Mutations in an antibody Fv modelled against a Coriobacteriia nucleotidyltransferase domain

Target, a nucleotidyltransferase domain from Coriobacteriia: MNHLRLIDILDSNLELFSQFDHVYLFGSALSASGLSAGSDIDLLLLYSKYSDQLVSGCEQISQKLGNETGRVVDLTVLGIDEERHVGFLDRISPHYRKIK

Starting Fv, heavy and light variable domains: VH: DVKLVESGGGLVKPGGSLKLSCAASGFRFGLAKMSWVRQTPEKRLEWVAIIKVVTTRIYYSDSVKGRFTISRDNAKNTLYLQMSSLKSEDTAMYYCTRVAPSGRKSVYFDYWGQGTSVTVSS VL: DIQMTQSPASLSASVGETVTITCRASGNIYKSLAWYQQKQGKSPQLLVYNADNLADGVPSRFSGSGSGTQYSLKINSLQPEDFGSYYCQHSYSYPLTFGGGTKLEIK

Folding the sequences together gives this model.
């Protein structure tokens, strides 16, 4: 799957991310050669307020995008303050794309 | 404060079954990736299994694949390890672990429980 | 599978000394390496992740380094609480594997 097709799929499914404040694509999907066969789609999902709906939101995201891409969707989920403490985006910079 | 408490260990005969539990608190369990790691009597650490945020993303070490099942119940904040067809080499202390969020492909365990002991002996 | 060879298997040192523990991977692991400390009777605790990042609350006398297949944990100015066992672990690929451990004992 090429990089641009994956971005189009993600942009067509923005409502899946309604429970999350920010969504980032990272990992091998952004490599110059695009996604190799069998590679995961890596997403970082940030939320500002916890709710139990975040967990069911993750299940819906994984199921819908897995069906549309034929790939495993690997989710990393952090509170915004938790991400700031961990420095996740700093560690993967500049190899990420903001989707939401 | 993050807390992981394992239970369900014990003595079992070869070929037997055992189910381990890990009660989690102090973090958003349903949003965390979780793992089991065991320590043999020789003090070697062996990764056993990992379960990602979505329960369909599960990986096993080759030594347990087909015999062990990792699972989670997010409503109960509990991680499980169902062990079947147990062998003497499965004798170990079993640790429940949380996978730290990583910005790279690396997987590492930032919190560990106290462990529960499993002995497989005739 | 990537194998981790950890050395030495045991090490005796005095308080105030500096020690170095090494791990060698059978293939490039691209800094996907963690170090754990296990005190006697306790569970392991994370010290270092991504080869050279200290986990929260770990004293600065600990440092990790390395790249490719060769990695080290250095402990400057040993304290009484530093004695115990140390393990490296790679996660470049499945299966995740640990080094054999290093037992650090008081001389």
């Amino acid at each position: 799957m090429n990089h641009l097709r994956l971005i189009d799929i993600l942009d067509s499914n923005l409502e899946l991310f309604s429970q999350f404040d920010h969504v980032y694509l990272f990992g091998s999907a952004l490599s110059a050669s695009g996604l190799s066969a069998g590679s995961d789609i890596d997403l970082l999902l940030l939320y500002s307020k916890y709710s139990d709906q975040l967990v069911s939101g993750c299940e819906q995201i994984s199921q819908k995008l897995g069906n549309e891409t034929g790939r495993v969707v690997d989710l990393t989920v952090l509170g915004i303050d938790e991400e700031r403490h961990v420095g996740f985006l700093d560690r993967i910079s500049p190899h990420y794309r903001k989707i939401k | 404060d993050v807390k992981l408490v394992e239970s369900g260990g014990g003595l079992v005969k070869p070929g037997g079954s055992l189910k381990l539990s890990c009660a989690a608190s102090g973090f958003r369990f349903g949003l965390a990736k979780m793992s089991w790691v065991r320590q043999t009597p020789e003090k070697r650490l062996e990764w056993v299994a990992i379960i990602k945020v979505v329960t369909t993303r599960i990986y096993y070490s080759d030594s347990v694949k087909g015999r062990f099942t990792i699972s989670r119940d997010n409503a109960k904040n509990t991680l499980y390890l169902q062990m079947s067809s147990l062998k003497s080499e499965d004798t170990a202390m079993y640790y429940c672990t949380r996978v730290a969020p990583s910005g790279r492909k690396s997987v590492y365990f930032d919190y560990w429980g106290q462990g529960t002991s499993v002995t497989v002996s005739s | 599978d990537i194998q981790m060879t950890q050395s030495p298997a045991s090490l005796s040192a005095s308080v105030g000394e500096t020690v170095t523990i090494t791990c060698r991977a059978s293939g490039n692991i691209y800094k996907s390496l963690a170090w754990y400390q296990q005190k006697q009777g306790k569970s392991p605790q994370l010290l270092v992740y991504n080869a050279d990042n200290l986990a929260d609350g770990v004293p600065s006398r600990f440092s990790g380094s390395g790249s490719g297949t060769q990695y080290s944990l250095k402990i400057n100015s040993l304290q009484p609480e530093d004695f115990g066992s140390y393990y490296c672990q790679h996660s470049y690929s499945y299966p995740l594997t640990f080094g054999g451990g290093t037992k650090l004992e008081i001389k």

The site spanned a target helix bearing Leu54, Val55 and Ser62, a strand running through Asp74 and Leu78, and a helical stretch from His85 to Arg91. The heavy chain covered the first helix and the strand, while the light chain reached His85 and Arg91. Residues are numbered sequentially along each chain, with no antibody numbering scheme, and binder residues are marked heavy or light. All structures and binding effects were computed, and none has been tested experimentally.

Candidate 1. Introducing proline in place of heavy Arg28 and lysine in place of heavy Arg57 gave a predicted improvement in binding. Proline lay against target Tyr50, as arginine had. Lysine kept the contact with target Val72 and added a salt bridge to Asp40. That charge pair may have helped, although neither mutation was tested alone. Both were carried forward.

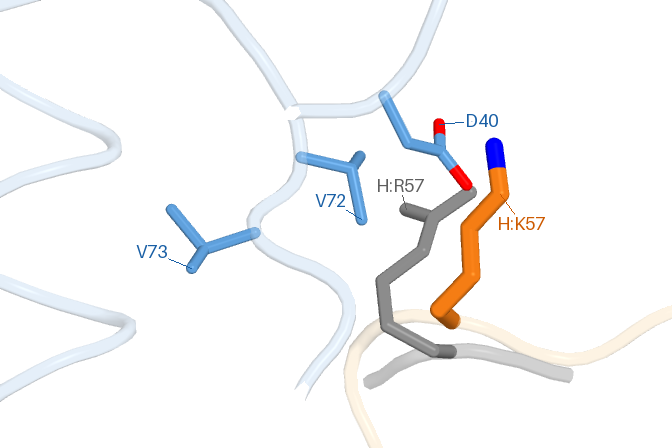
Lysine in place of heavy Arg57 near target Asp40, Val72 and Val73, with the old side chain gray, the new one orange and the target's residues blue. Dashes in these pictures mark polar contacts in a single prediction; the description keeps to bonds found in a majority of the models.

Candidate 2. With valine in place of heavy Ser102, the Fv was predicted to bind much like the running best. Serine had only grazed target Phe88 and Arg91. Valine hydrogen-bonded to Arg91 through its backbone, and heavy Arg104 reached target Phe26. These additions brought no clear gain, and the mutation was set aside.

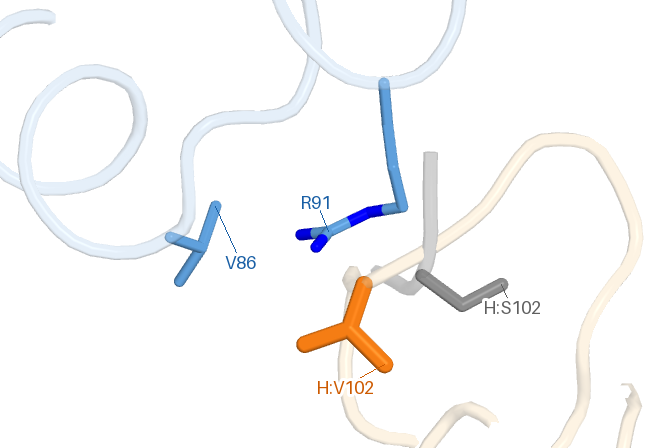
Valine in place of heavy Ser102, with target Val86 and Arg91.

Candidate 3. Alanine in place of heavy Tyr59, with phenylalanine in place of heavy Lys105, probably bound far more loosely than the running best, according to the model. Tyrosine had brushed target Asp40, and lysine had formed a salt bridge with Asp42. Neither replacement held a steady contact. Losing the charge pair or the tyrosine's bulk could have contributed, and both mutations were dropped.

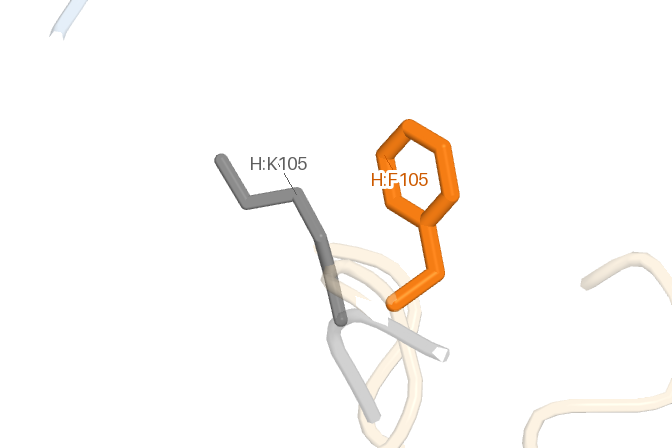
Phenylalanine in place of heavy Lys105, with the old binder overlaid on the new pose and no target residue near enough to draw.

Candidate 4. Tighter binding was computed for serine in place of heavy Pro101 together with valine in place of heavy Ser102. Serine retained proline's contact with target Leu78, while valine packed against Val86 and made the backbone hydrogen bond to Arg91. Heavy Arg104 met target Gly27. Heavy Lys105 lost its bridge to target Asp42, so that bridge was evidently dispensable here. Since valine alone had been neutral, removing the rigid proline may have let this CDR-H3 segment seat it better. Both mutations were kept.

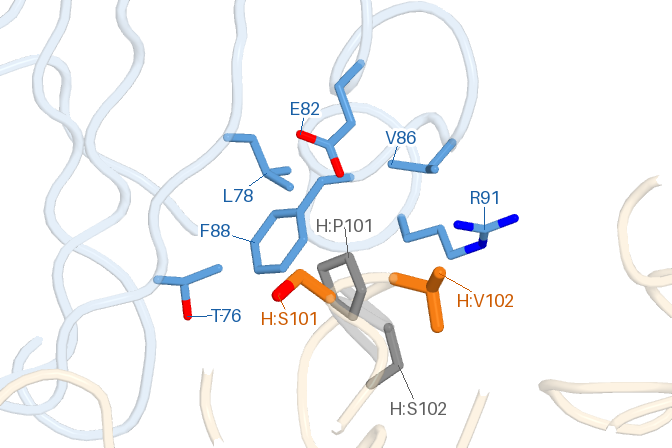
Serine and valine in place of heavy Pro101 and Ser102, with target Leu78, Val86, Phe88 and Arg91.

Candidate 5. Introducing leucine in place of heavy Gly30 and isoleucine in place of heavy Val102 produced a steep predicted decline in binding. Leucine packed against target Val55, which glycine had scarcely reached, but heavy Leu31 lost its own contact there. Isoleucine gave up valine's packing on target Val86 and its backbone bond to Arg91. Either larger side chain may have disturbed a close fit, and neither was kept.

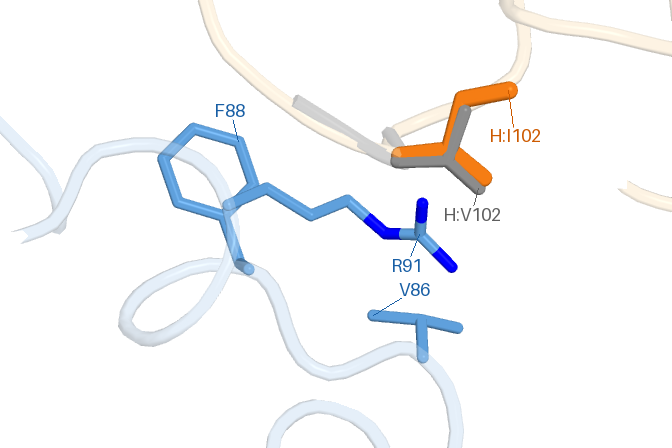
Isoleucine in place of heavy Val102, with target Val86, Phe88 and Arg91.

Candidate 6. With valine in place of heavy Lys57 and tyrosine in place of heavy Ser101, modelled binding was about as tight as in the running best. Valine held target Val72 but not Asp40, and tyrosine rested on Leu78, as serine had. Heavy Val102 lost its contacts with target Val86 and Arg91, while heavy Val54 moved from target Glu59 to Leu75. Gains and losses may have cancelled, and the running best stood.

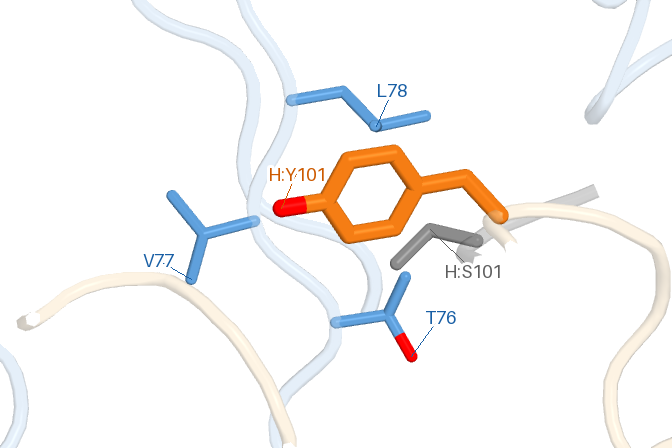
Tyrosine in place of heavy Ser101, with target Thr76, Val77 and Leu78.

Candidate 7. Phenylalanine in place of heavy Thr56 was predicted to be probably looser than the running best. Threonine had sat at the margin of target Ser62 and Val72, whereas the ring packed against Ser62. The contacts did not explain the decline, though a small polar residue is a poor partner for a large aromatic group. Threonine was retained.

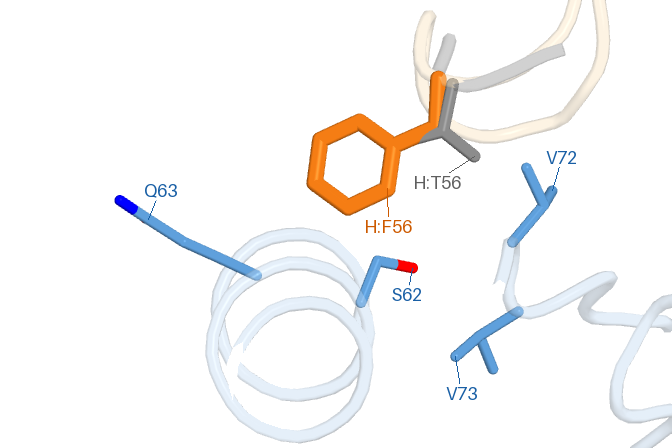
Phenylalanine in place of heavy Thr56, with target Ser62, Gln63, Val72 and Val73.

Candidate 8. Essentially unaltered binding was computed for histidine in place of heavy Lys52. Lysine had packed against target Asp74 and formed a salt bridge with it. Histidine offered a hydrogen bond instead, and heavy Lys57 took up a salt bridge to the same aspartate. This exchange may have compensated by keeping a positive charge beside the acid. The mutation was not adopted.

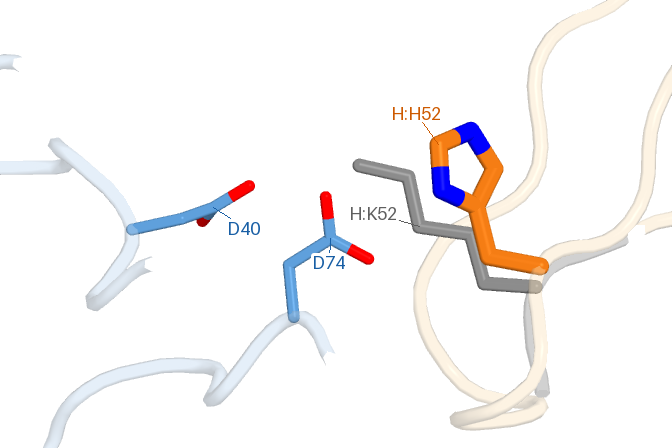
Histidine in place of heavy Lys52, with target Asp40 and Asp74.

Candidate 9. Introducing methionine in place of heavy Gly103 and glutamate in place of light Asp56 led to a large predicted fall in binding. Glycine had lain just within reach of target Phe88; methionine packed against Arg91, and heavy Val102 lost its backbone bond to that residue. Aspartate had both packed against and hydrogen-bonded to target His85, which the longer glutamate only skimmed. Either change could have been responsible, and both were discarded.

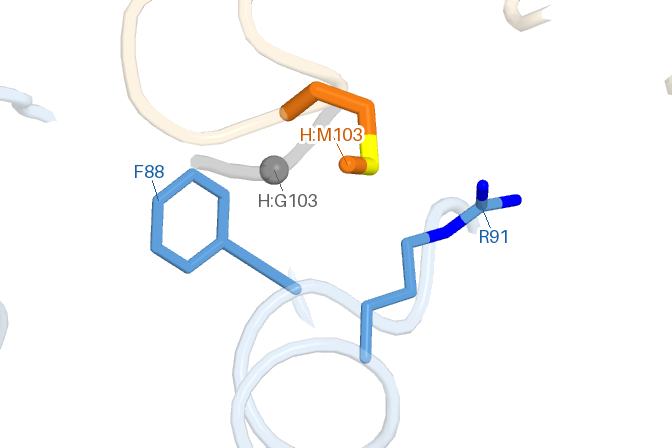
Methionine in place of heavy Gly103, with target Phe88 and Arg91.

Candidate 10. With valine in place of heavy Thr56, the Fv was expected to bind about as well as the running best. Both residues made only glancing contact with target Ser62 and Val72. Valine resembles threonine in shape but lacks its hydroxyl, so size seemed to matter more than polarity here, given the phenylalanine result. Threonine stayed.

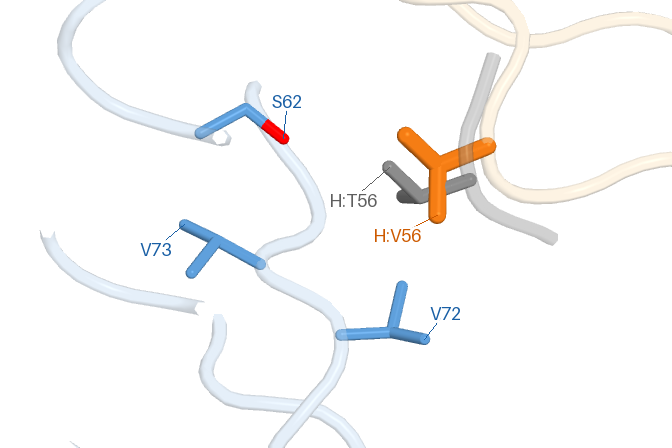
Valine in place of heavy Thr56, with target Ser62, Val72 and Val73.

Candidate 11. Aspartate in place of light Asn50 was probably indistinguishable from the running best in predicted binding. A marginal contact with target Arg91 became a salt bridge, and light Asn53 added a hydrogen bond to the same arginine, while heavy Arg104 left target Gly27. Charge pairs often yield little net energy because both partners must shed water, which may have applied here. The mutation was not carried forward.

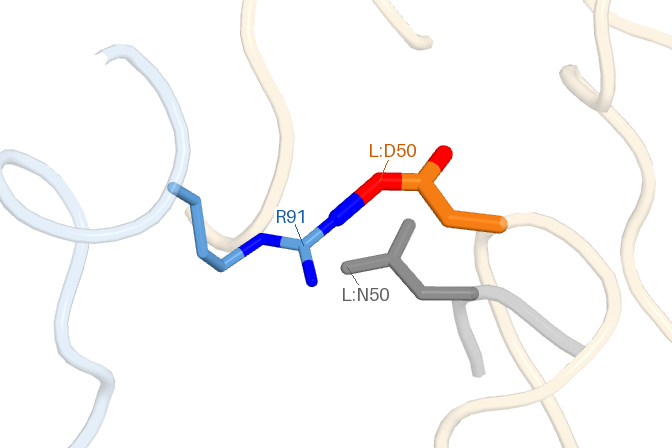
Aspartate in place of light Asn50, with target Arg91.

Candidate 12. Far weaker binding was computed for arginine in place of heavy Gly103 with glutamate in place of light Asp56. Arginine packed against target Arg91, bringing like charges together. Glutamate kept the hydrogen bond to target His85 but lost the packing. New salt bridges from heavy Arg104 and Lys105 to target Asp42 did not rescue the design, which was dropped. As in candidate 9, the cause could have been the loss of a flexible glycine, the longer acid, or both.

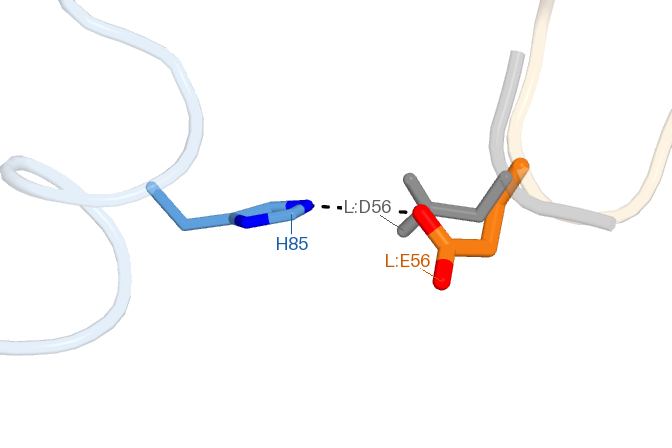
Glutamate in place of light Asp56, with target His85.

Candidate 13. Introducing glutamine in place of heavy Lys57 yielded a predicted improvement in binding. Lysine had packed against target Asp40 and Val72; glutamine kept Val72 and hydrogen-bonded to the backbone of Val73. Nearby, heavy Val54 shifted from target Glu59 to Leu75 and heavy Thr55 gained a backbone hydrogen bond to Glu59, although heavy Lys33 lost its bond to target Thr76. An amide suits the exposed backbone of a strand and may have anchored CDR-H2 better. This candidate became the running best.

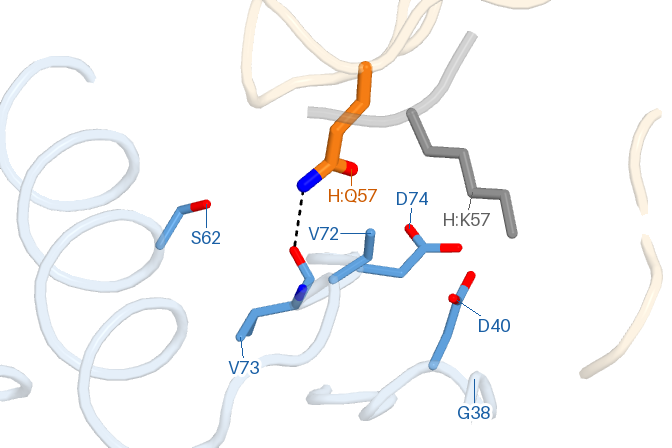
Glutamine in place of heavy Lys57, with target Asp40, Val72, Val73 and Asp74.

Candidate 14. With lysine in place of heavy Leu31 and glutamate in place of heavy Lys52, the Fv was predicted to bind far more loosely. Leucine had nestled among target Tyr47, Tyr50, Leu54, Val55 and Val77, and Lys52 had paired with target Asp74. The mutant could not be placed reliably, so its contacts were unknown. A charge in a hydrophobic patch and an acid facing an acid were both plausible causes. Neither mutation was kept.

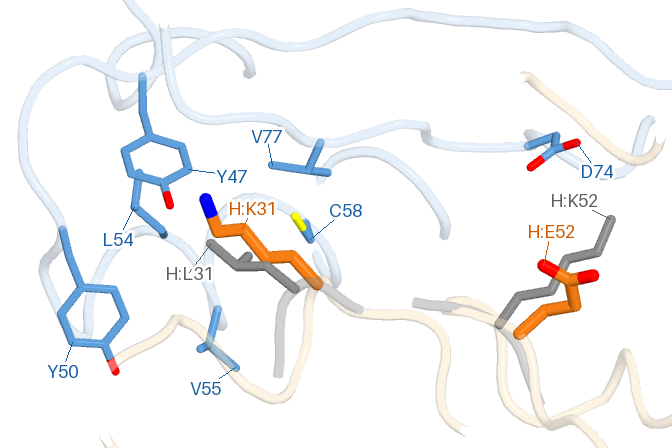
Lysine and glutamate in place of heavy Leu31 and Lys52, with target Tyr47, Tyr50, Leu54, Val55, Asp74 and Val77.

Candidate 15. Lysine in place of heavy Ser101, with arginine in place of light Tyr49, probably matched the running best in modelled binding. Lysine traded serine's contact with target Leu78 for packing on Phe26 and salt bridges to Asp42 and Asp74. Arginine, like tyrosine, only brushed target Val86. Heavy Val102 gained target Phe88 but lost its backbone bond to Arg91. The extra charge pairs brought no net advantage, and neither mutation was adopted.

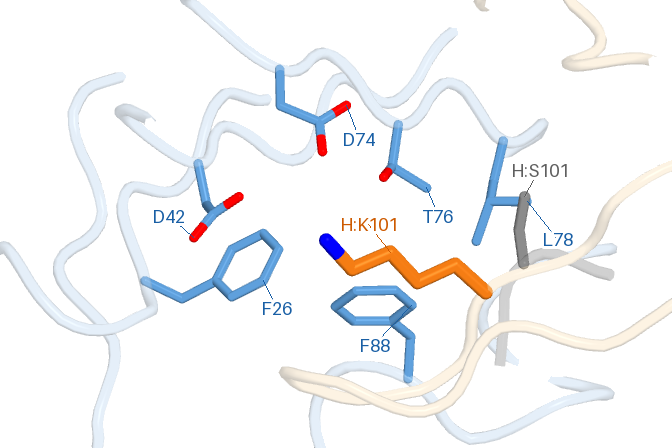
Lysine in place of heavy Ser101, with target Phe26, Asp42, Asp74 and Leu78.

The best design overall was candidate 13, carrying heavy Pro28, Gln57, Ser101 and Val102. It was predicted to bind far better than the starting Fv, with a confidently modelled interface.

Final Fv: VH: DVKLVESGGGLVKPGGSLKLSCAASGFPFGLAKMSWVRQTPEKRLEWVAIIKVVTTQIYYSDSVKGRFTISRDNAKNTLYLQMSSLKSEDTAMYYCTRVASVGRKSVYFDYWGQGTSVTVSS VL: DIQMTQSPASLSASVGETVTITCRASGNIYKSLAWYQQKQGKSPQLLVYNADNLADGVPSRFSGSGSGTQYSLKINSLQPEDFGSYYCQHSYSYPLTFGGGTKLEIK

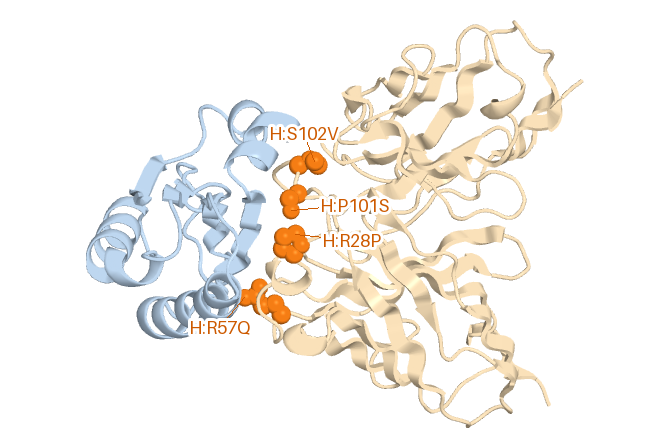
The final complex, with the target pale blue, the binder pale orange and side chains that differ from the start as orange spheres.

For this target, the predictions favored a hydrophobic side chain at heavy 31 against the patch around target Tyr50 and Leu54, flanked by heavy Pro28 on Tyr50 and heavy Val53 and Val54 on target Cys58, Ser62 and Leu75. Target Asp74 was met by lysines at heavy 33 and 52, with histidine tolerated at 52 while heavy Lys57 was present. The clearest single preference was glutamine at heavy 57, bonding to the strand backbone. Heavy Ser101 and Val102 were favored as a pair against target Leu78, Val86 and Arg91, and the best design retained light Asp56 against target His85.

The predictions argued against an aromatic ring at heavy 56. Because the remaining unfavorable mutations came in pairs, they argued less specifically against enlarging heavy Gly30, Val102 or Gly103, lengthening light Asp56, replacing heavy Tyr59 and Lys105 together, or combining a charge at heavy 31 with an acid at heavy 52. Added salt bridges were no reliable route to tighter predicted binding.